Engineer: An aspartate on a strand of the target, a glutaredoxin domain-containing protein from unclassified Caudoviricetes, meets both CDR1 and CDR3 of our nanobody.

The target sequence is: MSSEQFFIVYTKPKCPYCTLAVDLLNEHGKIFDVVDLLQDQKSMSYIKGRGCTTVPQVFTATQVGRHLQRKELIGGHADLVKYFKKKN

The starting nanobody is: QVQLQESGGGLVQAGGSLRLSCAASGSDGSIHTMGWYRQAPGKQRELVAHSPRNYPPYYADSVKGRFTISRDNAKNTVYLQMNSLKPEDTAVYYCNAVILDDDGNTLLYWGQGTQVTVSS

Predicted complex (target, then binder):
């Protein structure tokens, strides 16, 4: 199987760059989770604890069994664009 | 334990229609995303359509305008309406689900697949 890189995108409502990040993952055919920080306080606390003050925040994820575990913080939409350019 | 069961596959003439269903059972968490993928013999599994939570559905270019994904969140079920079917749509169709469990873990489940065969 070619690379099965998974992603988790942390979002808030009415966030144009969140939409762009989701669109970019879709265009690359990726499997990803979308987390709404206003509806998940544990995720909000985690993101704030990482020092992240904006959305989107995009992580790569790896599958261990059935779990998708965060691996690397990519960053926002611009960082995701750069990420896919490096992977070519 | 969550299980995904596809149904609605079969043999159909080119130009025909099929409607696939995928029901999630045993879920004790929130289903964030459900989607449809397909795999033809000798090819890699590819995204057909998926319905991310809080975002519009996305479709692969090859099916855009012909396929429609929909979700019934109350039933934890996703559907794929496939119109104007072509022989190149022949594949095993899999659904998947991304679920947040009660412990805050993100889980990925796949169905076992349903065969769609489009005769010319």
């Amino acid at each position: 199987m070619s690379s099965e890189q998974f992603f988790i995108v942390y979002t808030k409502p009415k966030c144009p760059y969140c939409t762009l990040a989701v669109d970019l993952l879709n265009e690359h055919g990726k499997i990803f989770d979308v987390v709404d920080l206003l509806q998940d306080q544990k995720s909000m606390s985690y993101i704030k604890g990482r020092g992240c003050t904006t959305v989107p925040q995009v992580f790569t994820a790896t599958q261990v069994g059935r779990h998708l575990q965060r691996k690397e913080l990519i960053g926002g939409h611009a960082d995701l664009v750069k990420y896919f350019k490096k992977k070519n | 334990q969550v299980q995904l069961q596809e149904s609605g596959g079969g043999l159909v003439q080119a130009g025909g229609s099929l409607r696939l269903s995928c029901a999630a059972s045993g879920s004790d968490g929130s289903i964030h995303t459900m989607g449809w993928y397909r795999q033809a013999p000798g090819k890699q599994r590819e995204l057909v359509a998926h319905s991310p939570r809080n975002y519009p559905p996305y479709y692969a270019d090859s099916v855009k305008g012909r396929f429609t994904i929909s979700r019934d969140n109350a039933k934890n079920t996703v559907y794929l309406q496939m119109n104007s079917l072509k022989p190149e749509d022949t594949a095993v169709y899999y659904c998947n689900a991304v679920i947040l469990d009660d412990d805050g873990n993100t889980l990925l489940y796949w169905g076992q697949g349903t065969q769609v065969t489009v005769s010319s």

Analyst: That is target D33, numbering each chain sequentially. Nearby, the binder's CDR2 lies against the target helix carrying V22 and N26, while CDR3 runs along target R66, H67 and L68. All structures and changes in binding here are predictions, not measurements.

Engineer: Compared with the starting design, does the D28I mutant have improved binding?

Analyst: Yes, predicted binding improves, and it becomes the running best. Neither aspartate nor isoleucine at this CDR1 position keeps a steady hold on the target. Elsewhere, binder L47, Y58 and V98 gain packing while T106 and L108 lose contacts, so any benefit seems indirect.

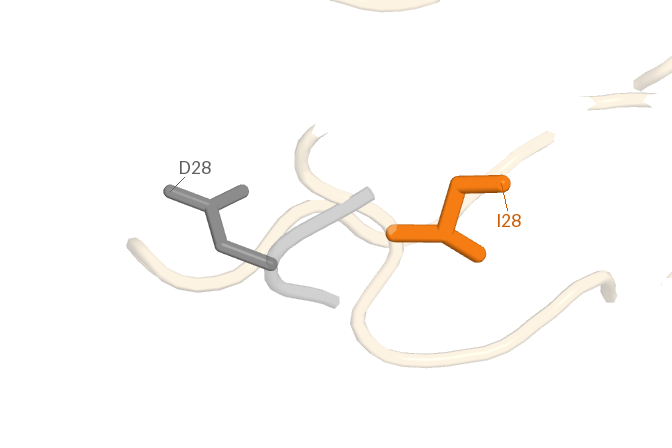
D28I, with no target residue near enough to draw; close-ups show old side chains in gray, new ones in orange and target residues in blue. The close-ups each come from a single predicted structure, whose polar contacts are dashed; the description keeps to bonds found in a majority of the models.

Engineer: What is your verdict on Y55D/Y109H: a help, a hindrance, or neither?

Analyst: A large predicted hindrance. In CDR2, Y55 covers target T11, C18, T19, V22 and V34, while Y109 in CDR3 rests on target R66. The mutant cannot be placed reliably. A short, charged aspartate probably suits that largely nonpolar patch poorly, though either replacement could contribute.

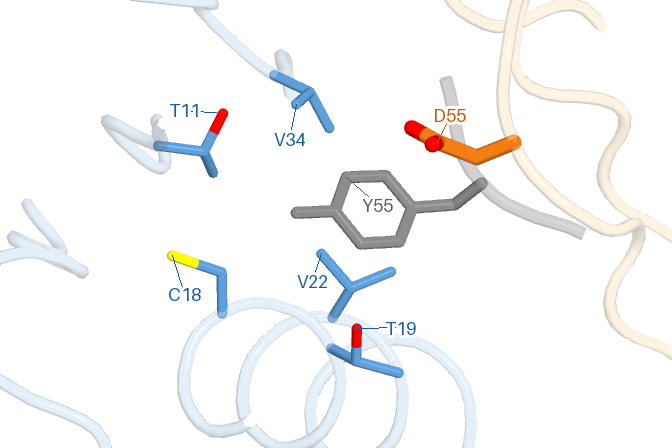
Y55D laid onto the earlier design's pose, beside target T11, C18, T19, V22 and V34.

Engineer: Would T106N/L107V hurt how this binder sticks to the target?

Analyst: Yes, it's predicted to hurt badly. In CDR3, N106 keeps threonine's backbone hydrogen bond with target L68 and trades packing on target D33 for a hydrogen bond. V107 touches target R66 and H67, as leucine does. Such modest shifts don't explain so large a loss.

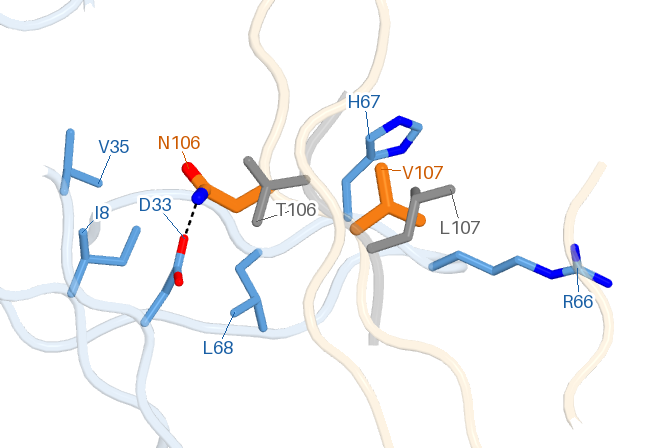
T106N/L107V, with target D33, V35, R66, H67 and L68.

Engineer: Does L107F lose or gain affinity relative to the running best?

Analyst: Neither gain nor loss is predicted, so leucine stays. The ring lies against the same target R66 and H67. Binder L108 picks up target I31, while binder N105 and T106 lose some packing. Extra bulk here seems tolerated but unrewarded.

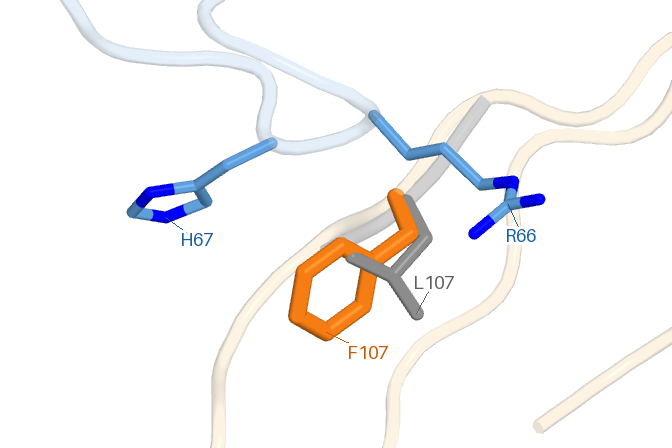
L107F beside target R66 and H67.

Engineer: Would Y58T be preferred over the running best for engaging the target?

Analyst: No, the running best is predicted to bind far better. This CDR2 tyrosine lies across N26 and E27 of the target helix, and with threonine no dependable binding arrangement emerges. A short, branched side chain probably cannot cover the helix as the ring does.

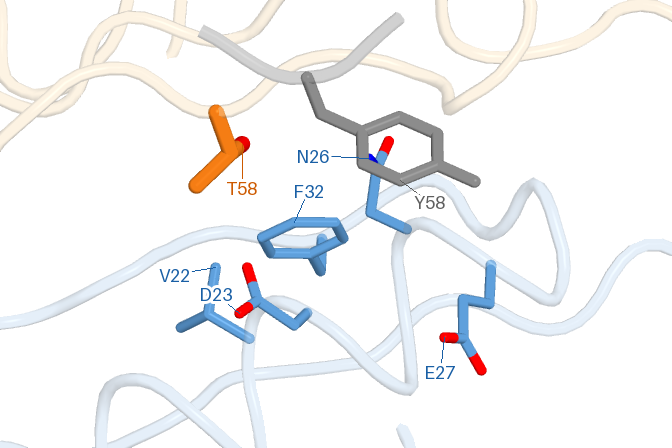
Y58T, with target V22, D23, N26, E27 and F32.

Engineer: By your best estimate, does T106Y strengthen, weaken or preserve binding?

Analyst: It weakens it greatly, by this estimate. Tyrosine keeps the contact with target D33 and the backbone bond to L68, reaches target V35, and hydrogen-bonds to target D40 and S43. It gives up threonine's packing on L68, however. That snug fit may matter more than added polar bonds, which must compete with water.

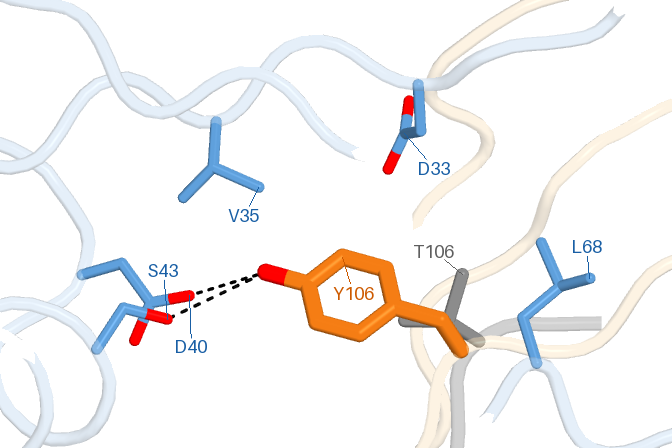
T106Y among target D33, V35, D40, S43 and L68.

Engineer: Does P52Q/N105V improve binding over the running best?

Analyst: Yes, computed binding improves, and both replacements are carried forward. In CDR2, proline touches target V22 and F32; glutamine keeps F32 and hydrogen-bonds to target N26, which proline's side chain cannot do. In CDR3, valine sits against target H67, as asparagine does. Binder Y58 and T106 also gain hydrogen bonds. The new amide is a plausible cause, but neither replacement is seen alone.

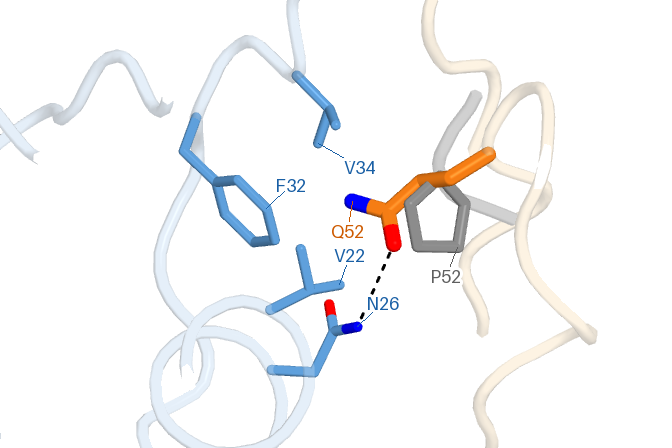
P52Q, with target V22, N26, F32 and V34.

Engineer: Is Y58F/D103N a help, a hindrance, or neither?

Analyst: Neither, really, in the prediction, so the running best stands. Phenylalanine loses tyrosine's hydrogen bond to the backbone of target N26 but still covers N26 and E27. In CDR3, N103 only grazes target K42, where D103 makes a backbone hydrogen bond. This suggests the ring at 58 matters more than its hydroxyl.

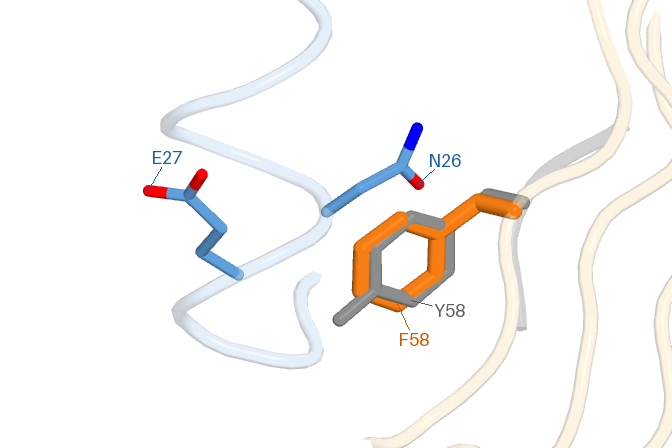
Y58F beside target N26 and E27.

Engineer: Would L107W hurt the binder's grip?

Analyst: No, no real effect is expected, and it isn't kept. Tryptophan meets target R66 and H67 just as leucine does. Binder L100 gains packing on target V35 and D40, and binder D103 forms a salt bridge with target K42, yet these additions bring no net advantage.

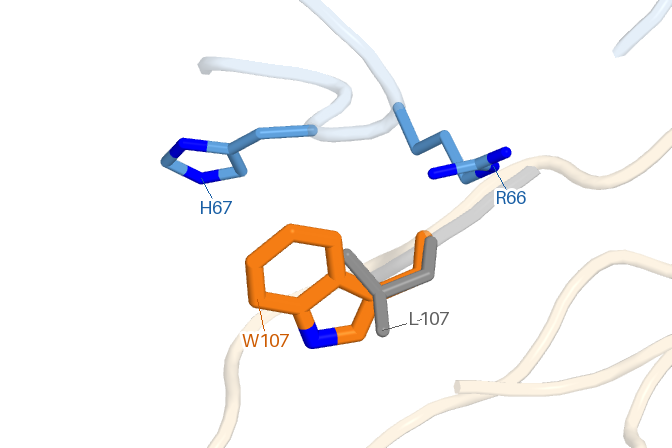
L107W beside target R66 and H67.

Engineer: Does the D103T/V105K mutant lose or gain affinity?

Analyst: Neither, as modelled, so the running best is unchanged. T103 loses the backbone bond to target K42, lysine takes over valine's contact with target H67, and binder N54 gains a hydrogen bond to target D36. Both CDR3 positions appear fairly permissive.

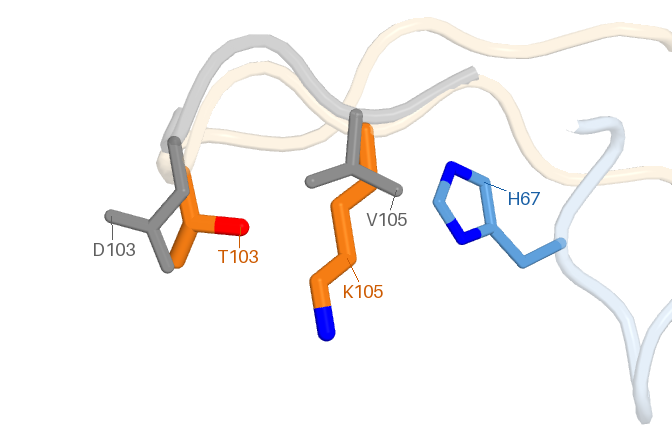
D103T/V105K, with target H67.

Engineer: Would Y58M/L100F be preferred over the running best?

Analyst: No, the running best is expected to bind far better. Its Y58 both covers and hydrogen-bonds to the target helix, while L100 in CDR3 only brushes target D40. The mutant has no trustworthy placement. Flexible methionine may be a poor substitute for a flat ring, though the larger residue at 100 could also be responsible.

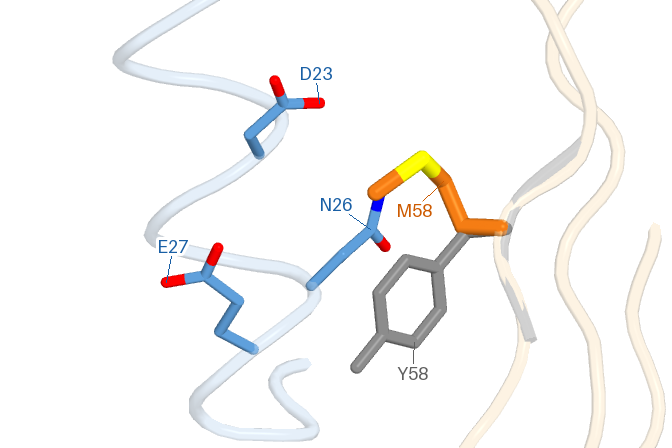
Y58M laid onto the earlier design's pose, near target D23, N26 and E27.

Engineer: Does T33I/L107R strengthen, weaken or preserve binding?

Analyst: It strengthens it, by this prediction, and becomes the running best. In CDR1, threonine hardly reaches target F32, whereas isoleucine settles against it, a natural match for a nonpolar ring. Arginine at 107 keeps target R66 but leaves H67, and binder L108 gains target Q63. Binder Q52 loses its F32 contact, and Y58 and T106 lose hydrogen bonds. Better cover of F32 may outweigh those losses, but the credit belongs to the pair.

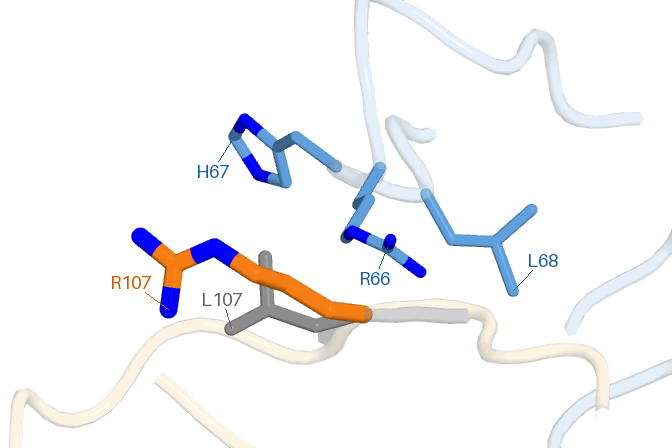
L107R, with target R66, H67 and L68.

Engineer: Does G104V/Y109L have improved binding compared with the running best?

Analyst: No, predicted binding declines. In CDR3, G104 makes a backbone hydrogen bond to target K42, while valine has no lasting contact. Leucine at 109 scarcely reaches target R66, on which tyrosine rests. The loop may need glycine's flexibility, the arginine may favor an aromatic neighbor, or both.

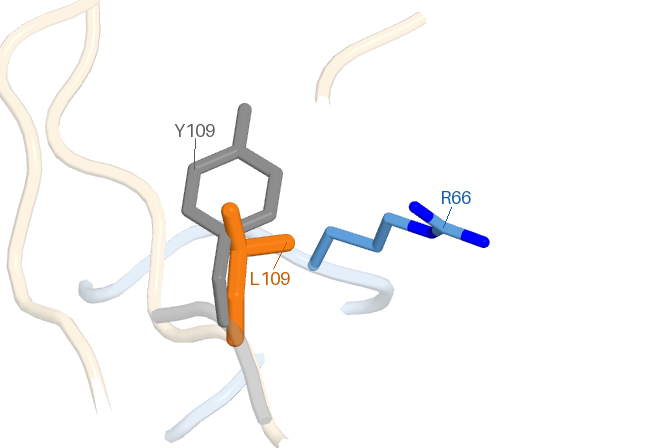
Y109L beside target R66.

Engineer: What about Y58N/R107Q: help, hindrance, or neither?

Analyst: A hindrance, as computed. Asparagine still touches target N26, and glutamine keeps target R66 while adding packing and a hydrogen bond to H67. Binder T106 gains contacts too, although L108 leaves target Q63. The contacts don't clearly explain the decline, but losing the ring at 58 would fit the earlier mutants.

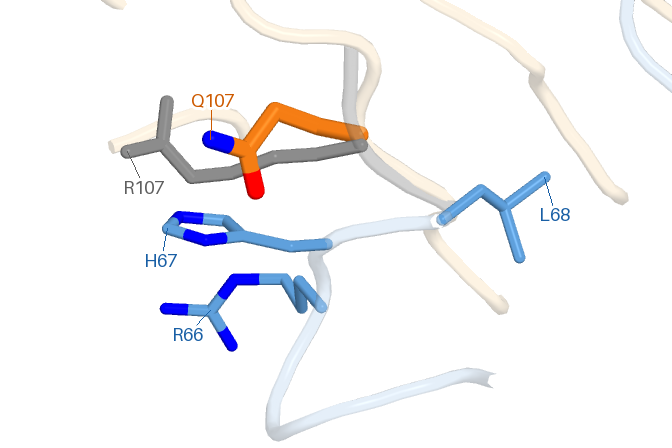
R107Q, with target R66, H67 and L68.

Engineer: Would Y55L/Y58R hurt binding?

Analyst: Yes, it's predicted to hurt a great deal. Leucine retains target V22 and V34 but loses T19. Arginine leaves target N26 for a salt bridge with target D23, and binder Q52 loses its hydrogen bond to N26. The new charge pair apparently cannot make up for removing both rings from the helix.

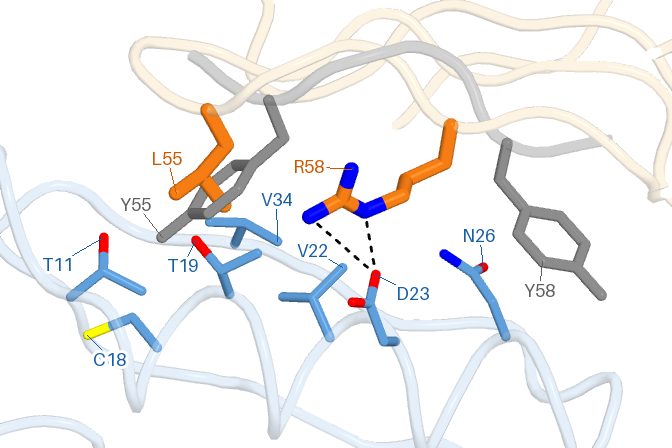
Y55L/Y58R, with target T19, V22, D23, N26 and V34.

Engineer: Does Y58D/L100D lose or gain affinity relative to the running best?

Analyst: It loses predicted affinity by a wide margin, and no convincing complex emerges. In the running best, Y58 lies on target N26, and L100 has no stable contact. Besides removing the ring, the mutant adds negative charge toward a target face bearing D23, E27 and D40, so repulsion may contribute.

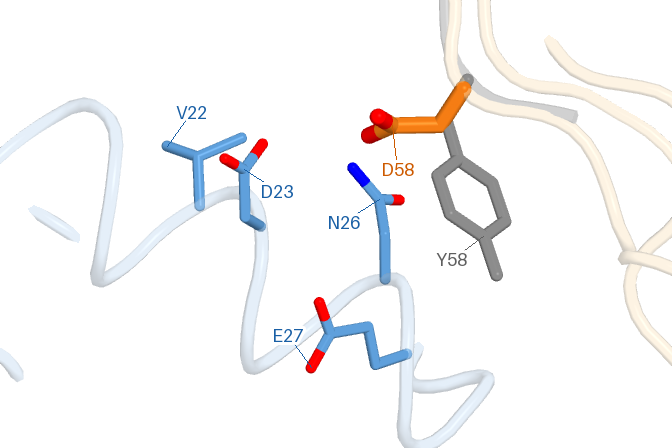
Y58D laid onto the earlier design's pose, near target V22, D23, N26 and E27.

Engineer: Which design comes out best overall?

Analyst: The one carrying D28I/T33I/P52Q/N105V/L107R. It is predicted to bind far better than the start, with a confidently modelled interface.

Its sequence is: QVQLQESGGGLVQAGGSLRLSCAASGSIGSIHIMGWYRQAPGKQRELVAHSQRNYPPYYADSVKGRFTISRDNAKNTVYLQMNSLKPEDTAVYYCNAVILDDDGVTRLYWGQGTQVTVSS

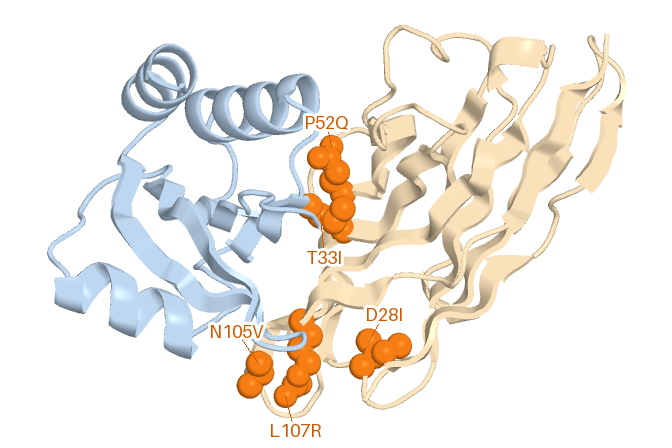
The whole final complex, with the target in pale blue, the binder in pale orange and side chains that differ from the start as orange spheres.

Engineer: So what does this target want from a binder?

Analyst: The predictions favor aromatic rings in CDR2: Y55 over target T19, V22 and V34, and tyrosine or phenylalanine at 58 against target N26. The case for 58 is firmer, since 55 never changes alone. They also favor a hydrogen-bonding glutamine at 52 and a nonpolar isoleucine at binder position 33, though each arrives with a partner replacement, and isoleucine over aspartate at 28, which has no steady contact.

In CDR3, they favor threonine at 106, between target D33 and L68, and keeping G104 and Y109. Binder T106 and L108 pair their backbones with target L68 and R66. Binder H32 hydrogen-bonds to target D33, and framework Y37 and W110 cover target I31, although no mutant tests those three residues.

Binder positions 103, 105 and 107 accept varied side chains, but larger rings at 107 add nothing. The predictions argue against nonaromatic residues at 55 or 58, including acidic ones, and against trading close packing for extra hydrogen bonds or a salt bridge.